Mutating a minibinder against a bacterial cupin domain-containing protein

The target is a cupin domain-containing protein from bacteria.

Target sequence: MAGYYVDIEKRTRENKNFREVLFTGQLIQLVVMSLKPGEEIGLETYVDTDQYISVEDGNGKAIVDEIVYELKPGSALVIPAGTEYNIINTSTTEALKLSTVYIPPDYAEGTIDRTKSEGIGYGRGPDN

Starting binder sequence: MYAYLKQRSAQLTDRHRDLRKAALKNPTKENAARKEQAKADFLHVKRQIEAYEKEHGLASYFDNQ

Modelled complex:
């Protein structure tokens, strides 16, 4: 296998889907996300998966176990398994473009959620 | 009570890991639902542990893993 190559900055900026799985390996999964203006991931906890999140375009905030981090292009965030978090697009006009890595994989290979509502099947209701 | 909750959370983590692997291998709606239920069960116990720790002034079990 030659591995998986992508211009991640360009691919992430061009992605319009709420979530799209780009590559699923045995130990690692690469995903891109786009949050519409004012949209958020919603309160989320992954039981046994660590997550690396990189901001490629846009602005927002992350709330990780009640700690607030400002997000801008070039920001990176590591969220350990079991940690509660949310990502919020704070722009009223621009999308927030994220590339993410799940360790180990959590989403079925090739998953595409065009909108947030398509992704809710894994999710947090307002009360977990 | 506290030791039981911690043991239960470890069991649910292991169960979720198995169901996550199963759902990756065979991504049916049924397997996704089983994984989702295991996640909900874990989160319920996690909240019970955290409530106990807050009530008794204990350090966070999950932060000290």
């Amino acid at each position: 296998m030659a591995g998986y190559y992508v211009d991640i900055e360009k691919r992430t900026r061009e992605n319009k889907n709420f979530r799209e799985v780009l590559f699923t390996g045995q130990l690692i999964q690469l995903v891109v996300m786009s949050l519409k203006p004012g949209e958020e991931i919603g309160l989320e906890t992954y039981v046994d998966t660590d997550q690396y999140i990189s901001v490629e375009d846009g602005n927002g905030k992350a709330i990780v176990d009640e700690i607030v981090y400002e997000l801008k292009p070039g920001s990176a965030l590591v969220i350990p398994a079991g940690t509660e978090y949310n990502i919020i697009n704070t722009s009223t006009t621009e999308a927030l473009k994220l590339s993410t890595v799940y360790i180990p994989p959590d989403y079925a290979e090739g998953t595409i959620d065009r909108t947030k509502s398509e992704g809710i099947g894994y999710g947090r209701g307002p009360d977990n | 009570m506290y030791a039981y909750l911690k043991q239960r959370s470890a069991q649910l983590t292991d169960r979720h890991r198995d169901l996550r692997k199963a759902a990756l291998k065979n991504p049916t709606k049924e397997n996704a639902a089983r994984k989702e239920q295991a996640k909900a069960d874990f989160l319920h116990v996690k909240r019970q542990i955290e409530a106990y720790e807050k009530e008794h002034g204990l350090a966070s079990y999950f932060d000290n893993q």

Every structure and every effect on binding below was computed, not measured in an experiment.

Mutant 1. I'd call A23F with F42W a big winner for predicted binding over the starting sequence. In binder helix 1, Ala23 had made no steady contact, whereas Phe23 rested against target Ala108 and Gly123. In helix 2, Phe42 had covered target Val47, and Trp42 extended this to Thr45 and Gly82. Binder Leu24 also picked up target Tyr107, and binder Glu36 met target Tyr122. The larger rings probably buried more surface, though their shares could not be separated. This became the parent sequence.

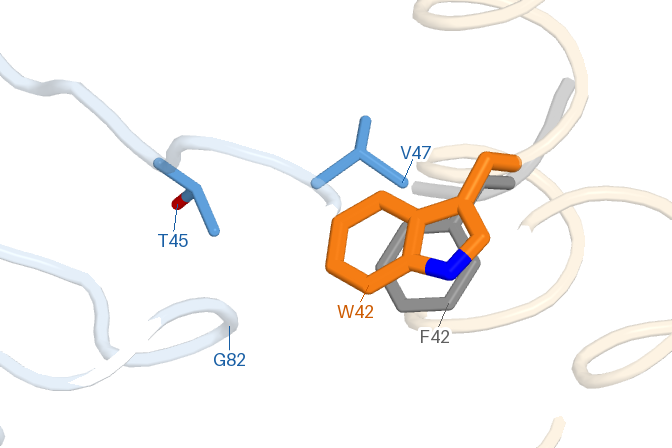
F42W beside target Thr45, Val47 and Gly82, with the old side chain gray, the new one orange and target residues blue. Each close-up shows one of several predicted models, with close polar atoms joined by dashes; the text follows the consensus of the predictions, so the two can differ.

Mutant 2. After L24I and E36L, the predicted affinity was far lower. Binder Leu24 had lain against target Pro105 and Tyr107, and Glu36 against target Tyr122. The mutant could not be placed reliably, so there were no new contacts to compare. The parent sequence stayed.

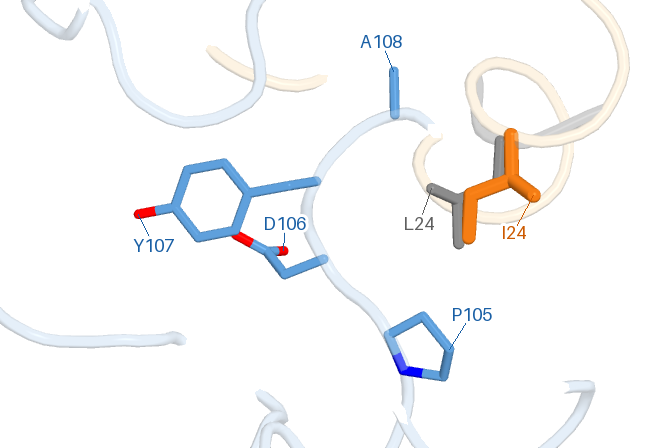
L24I overlaid on the parent's pose, with target Pro105, Asp106, Tyr107 and Ala108.

Mutant 3. With L24I and K46R, computed affinity was similar to that of the parent sequence. Binder Ile24 kept target Pro105 and traded Tyr107 for Asp106. In helix 2, Lys46 had only grazed target Gly82, while Arg46 hydrogen-bonded to its backbone. Neither mutation was kept, but the tolerance of Ile24 here pointed to E36L as the likelier problem in mutant 2.

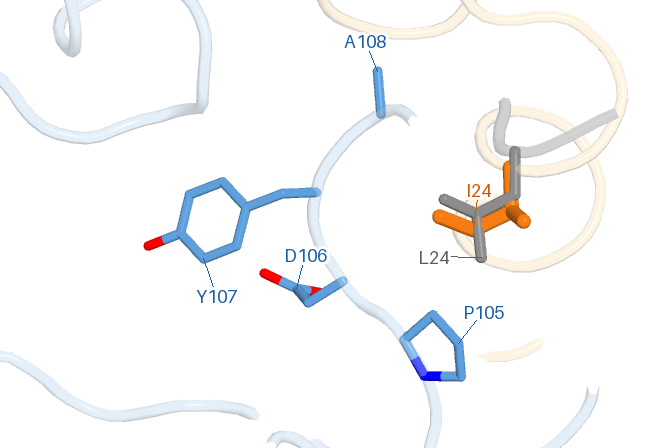
L24I next to target Pro105, Asp106, Tyr107 and Ala108.

Mutant 4. The modelled interaction of the K29Q, K39M mutant lost a great deal of strength. Binder Lys39, in helix 2, had formed a salt bridge with target Glu44, hydrogen-bonded to the Thr45 backbone and leaned on Val47. Met39 packed against target Tyr46 and Val47, but lacked the charged amine for those polar bonds, a plausible cause. Gln29 also gave up Lys29's contact with target Asn128, and binder Arg20 lost its hydrogen bond to the target Pro105 backbone. Both mutations were dropped.

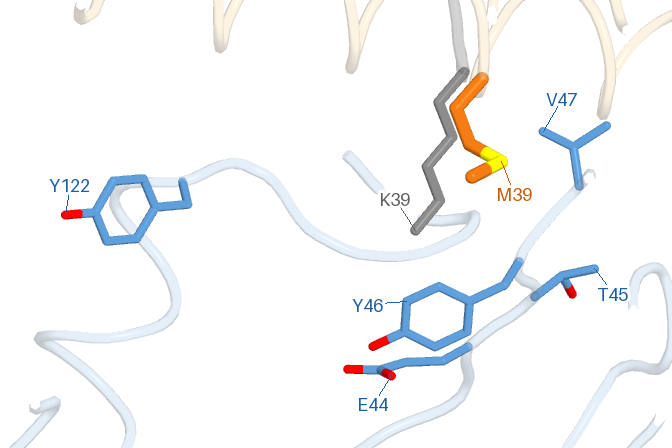
K39M among target Glu44, Thr45, Tyr46, Val47 and Tyr122.

Mutant 5. According to the structural model, K6L with L24I left binding about the same. Binder position 6, in helix 1, had no lasting target contact as lysine or leucine, and Ile24 again swapped target Tyr107 for Asp106 while holding Pro105. The parent sequence was unchanged.

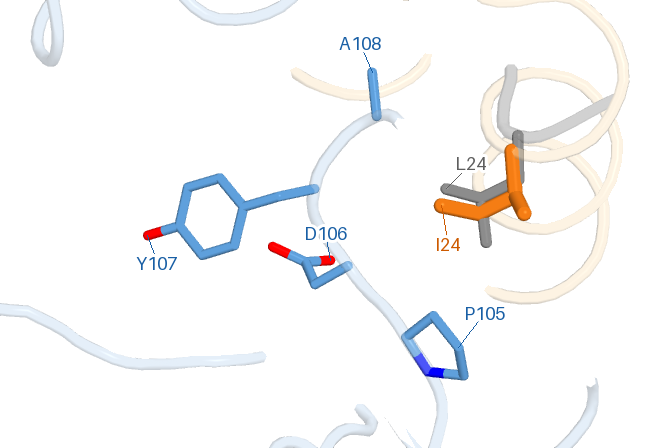
L24I with target Pro105, Asp106, Tyr107 and Ala108.

Mutant 6. Engineering in R17K, R20I, L24S and K46Y made the binder a far looser predicted partner. No dependable pose emerged. In helix 1, Arg20 had formed a salt bridge with target Asp48, packed against Pro104 and Asp106, and hydrogen-bonded to the Pro105 backbone. Isoleucine cannot supply those polar bonds, and serine offers less nonpolar surface than Leu24 did. Binder Arg17 and Lys46 had only brushed the target, so I'd suspect the other two positions first. Nothing was carried forward.

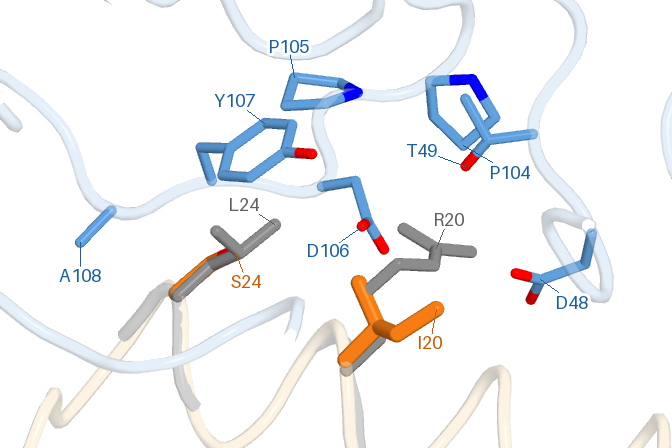
R20I and L24S overlaid on the parent's pose, near target Asp48, Thr49 and Pro104 through Ala108.

Mutant 7. I'd call L24I, N26A, K46R and E50K together a winner for predicted binding. Binder Ile24 sat on target Pro105 and Asp106, and Arg46 bonded to the target Gly82 backbone, as in mutant 3. That pair had been neutral, which suggested that adding N26A, E50K or both made the difference. Yet neither position 26, in the loop between the helices, nor position 50, in helix 2, steadily touched the target before or after, so contacts did not explain the gain. All four entered the parent sequence.

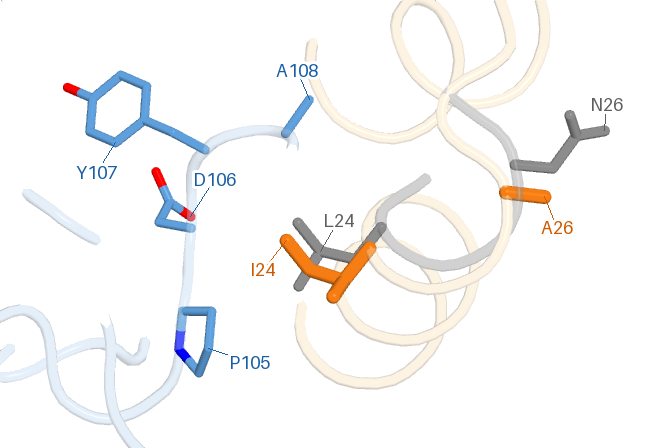
L24I and N26A near target Pro105, Asp106, Tyr107 and Ala108.

Mutant 8. After R20E and E36K, the computed affinity was much lower. The complex had no trustworthy pose. Glutamate at binder position 20 would put a negative charge near target Asp48 and Asp106, probably turning attraction into repulsion. Binder Glu36 had only skimmed target Tyr122, Arg124 and Gly125, though its reversal may have mattered too. The parent sequence stood.

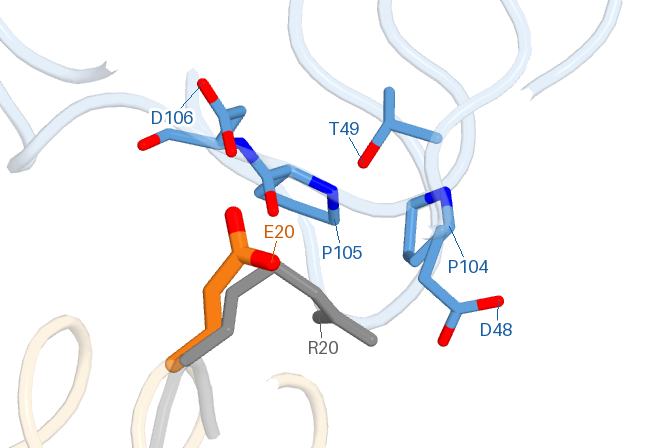
R20E with target Asp48, Thr49, Pro104, Pro105 and Asp106.

Mutant 9. For T13R, H16V, F23L and W42F, predicted affinity fell far below that of the parent sequence. In binder helix 1, Arg13 hardly reached target Val47, which Thr13 had packed against. Val16 kept Val47 but lost His16's hydrogen bond to target Asp48. Leu23 only grazed the target, where Phe23 had covered Ala108 and Tyr122. Phe42 held target Val47 but surrendered Thr45 and Gly82, although binder Leu43 picked up Thr45. The damage may have been spread across several sites, and none of the mutations was kept.

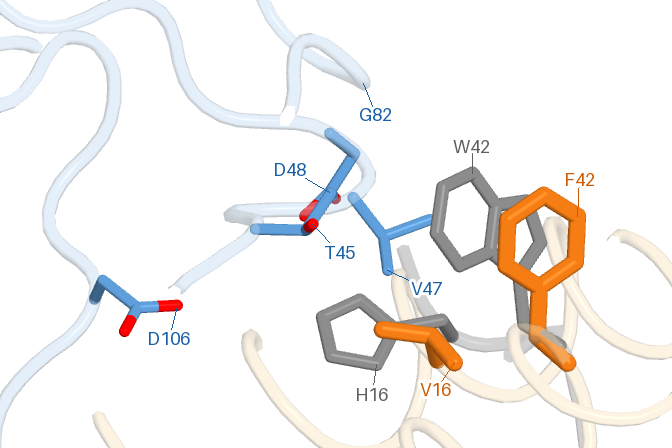
H16V and W42F with target Thr45, Val47, Asp48, Gly82 and Asp106.

Mutant 10. The R17Y, K35L mutant's computed interaction was far weaker than the parent's. It gave no reliable pose. Binder Lys35, in helix 2, had engaged target Asp106 through a salt bridge and a backbone hydrogen bond, which a leucine side chain cannot make. Binder Arg17 had shared a backbone hydrogen bond with target Asp48. Losing two positive charges beside these aspartates was a likely cost, and both mutations were discarded.

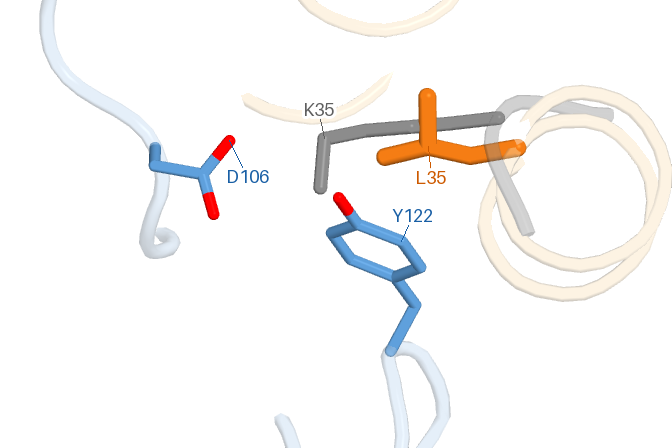
K35L beside target Asp106 and Tyr122.

Mutant 11. In the structural model, T13R, H16V, I24L and W42Y sharply decreased binding. Binder Arg13 and Val16 repeated the losses of mutant 9, while Leu24 returned to target Pro105 and Tyr107. Tyr42, like phenylalanine, covered only target Val47, and added packing from binder Leu43 and Arg46 did not compensate. Since Phe23 was intact this time, the changes at 13, 16 and 42 were the common suspects. The parent sequence was retained.

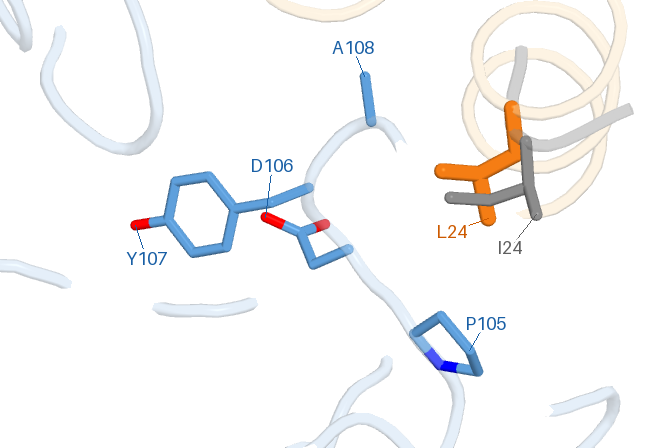
I24L against target Pro105, Asp106, Tyr107 and Ala108.

Mutant 12. With H16N, R17F, I24A and P27A built in, the target would be expected to find the binder a much looser partner. The pose was too uncertain to read. In the parent, His16 and Arg17 had engaged target Asp48, Ile24 had covered Pro105 and Asp106, and the loop residue Pro27 had rested on Ala108. The alanines probably cost packing, but no single mutation could be blamed, and none was adopted.

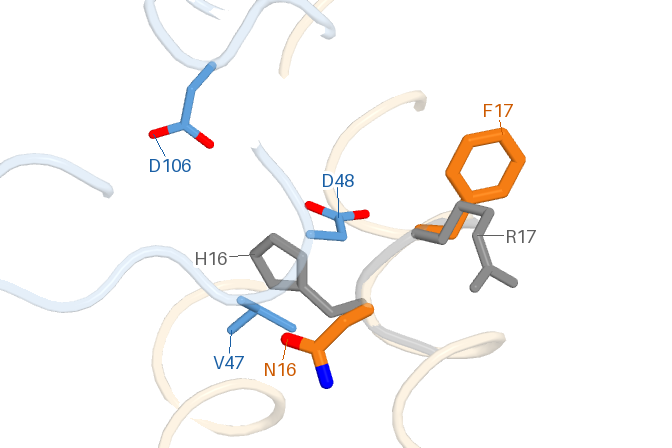
H16N and R17F near target Val47, Asp48 and Asp106.

Mutant 13. I'd call T13V with R46W a winner for modelled binding. Binder Val13 packed on target Val47 as threonine had, with a methyl in place of the hydroxyl. Trp46 kept the hydrogen bond to the target Gly82 backbone and added packing against Thr45 and Glu84, which suits an indole with its NH donor and broad face. A close approach between negatively charged binder Asp63 and target Asp65 also disappeared. Any of these could have helped, and both mutations joined the parent sequence.

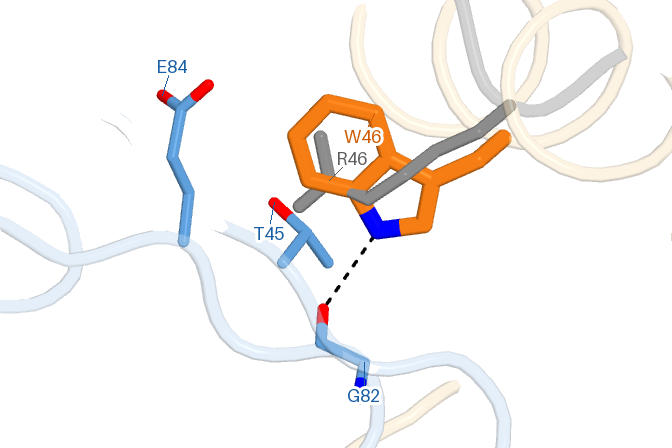
R46W with target Thr45, Gly82 and Glu84.

Mutant 14. After R20D and K35Y, the expected affinity was far lower. No convincing pose was found. The pair removed binder Arg20's salt bridge to target Asp48 and binder Lys35's to target Asp106, and the new aspartate probably repelled that acidic patch as well. The parent sequence stayed.

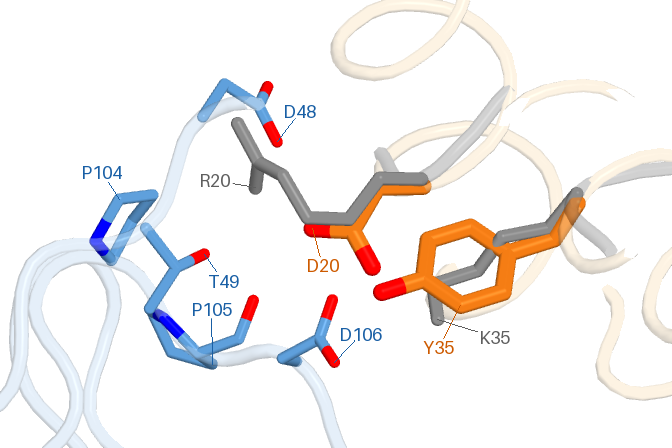
R20D and K35Y overlaid on the parent's pose, with target Asp48, Thr49, Pro104, Pro105 and Asp106.

Mutant 15. For R17I with R20K, computed affinity was much lower than in the parent sequence. Binder Lys20 formed salt bridges with target Asp48 and Asp106, hydrogen-bonded to Thr49 and kept the Pro105 backbone bond. Ile17 gained packing and a backbone hydrogen bond with target Asp48. Against that, Arg20's packing on target Asp48 and Pro104 was gone, and binder Asp63 again neared target Asp65. The contacts did not readily explain so large a drop. Neither mutation was kept.

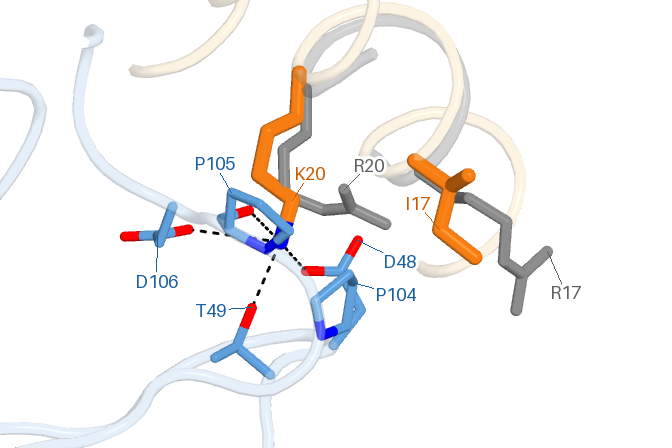
R20K and R17I with target Asp48, Thr49, Pro104, Pro105 and Asp106.

Mutant 16. The predicted interaction of the P27A, K29I mutant lost much of the parent's strength. It could not be positioned with confidence. Binder Pro27 had touched target Ala108, while Lys29 had no steady contact in this parent. Proline may also have stiffened the loop leading into helix 2, which would fit mutant 12, but P27A was never tested alone. Both mutations were dropped.

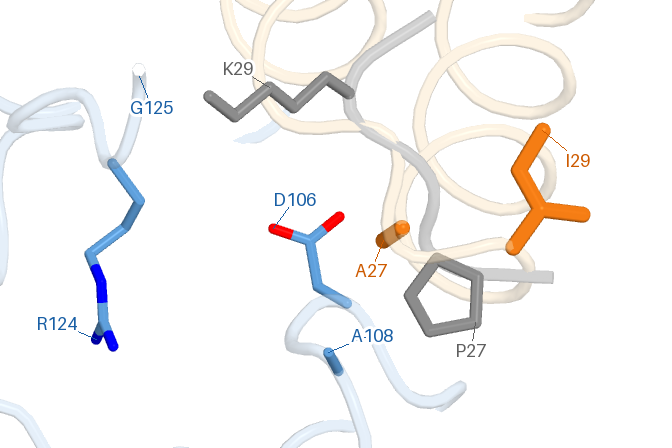
P27A and K29I overlaid on the parent's pose, near target Asp106, Ala108, Arg124 and Gly125.

Mutant 17. According to the model, V13R, H16V, F23L and I24L greatly decreased binding. No reliable pose remained. Binder Val13 and His16 had flanked target Val47, His16 had bonded to Asp48, and Phe23 and Ile24 had spanned target Pro105 through Ala108. Trp42 was present this time, so the helix 1 changes evidently did enough harm without its loss. The parent sequence was unchanged.

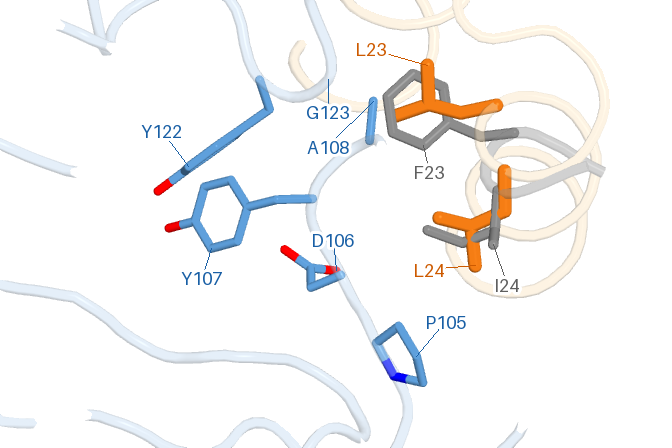
F23L and I24L with target Pro105 through Ala108, Tyr122 and Gly123.

Mutant 18. Engineering in R20L and I24F gave a far looser predicted partner. Binder Phe24 spread across target Pro105 through Ala108, but Leu20 kept only packing on Asp106. Binder Arg17 took up a salt bridge with target Asp48, yet His16 lost its bond to that residue, Lys35 its bridge to target Asp106, and Pro27 its contact with target Ala108. The extra aromatic surface apparently could not replace the polar network, and neither mutation was adopted.

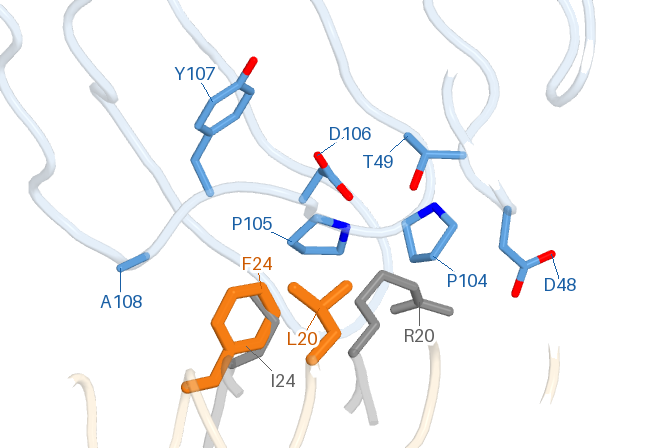
I24F and R20L with target Asp48, Thr49 and Pro104 through Ala108.

The best design overall was mutant 13, carrying T13V, A23F, L24I, N26A, F42W, K46W and E50K relative to the start. Its predicted binding was far better than the starting binder's, and its interface was modelled with confidence.

Final sequence: MYAYLKQRSAQLVDRHRDLRKAFIKAPTKENAARKEQAKADWLHVWRQIKAYEKEHGLASYFDNQ

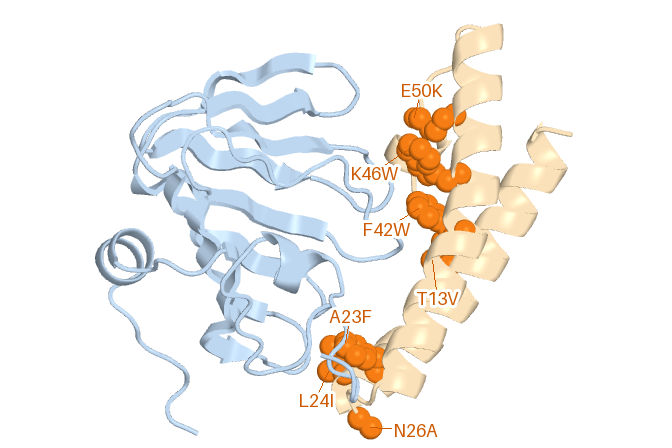
The whole final complex, with the target pale blue, the binder pale orange and side chains that differ from the start as orange spheres.

The predictions favored a binder that met this target's acidic loops with positive charges and hydrogen-bond donors. That meant binder Arg20 at target Asp48 and the Pro105 backbone, His16 at Asp48, Lys35 at Asp106, and Lys39 at Glu44 and the Thr45 backbone. Every mutant that replaced one of these fared far worse, even with lysine for Arg20, although each carried other mutations too.

Around those bonds, the predictions favored broad nonpolar packing: binder Trp42 and Trp46 over the target's Thr45, Val47, Gly82 and Glu84 patch, and Phe23 on target Tyr107 and Ala108. A compact residue such as valine suited binder position 13 beside target Val47, isoleucine or leucine suited position 24 on target Pro105, and proline suited position 27 next to target Ala108.

On the same computed evidence, I'd avoid acidic or aliphatic residues at binder position 20, arginine at 13, smaller side chains at 23 and 42, and trading the salt bridges for hydrophobic contact. I'd also be wary of replacing binder Arg17, Lys29 or Glu36, whose contacts were modest but whose mutations appeared only in much weaker predicted binders.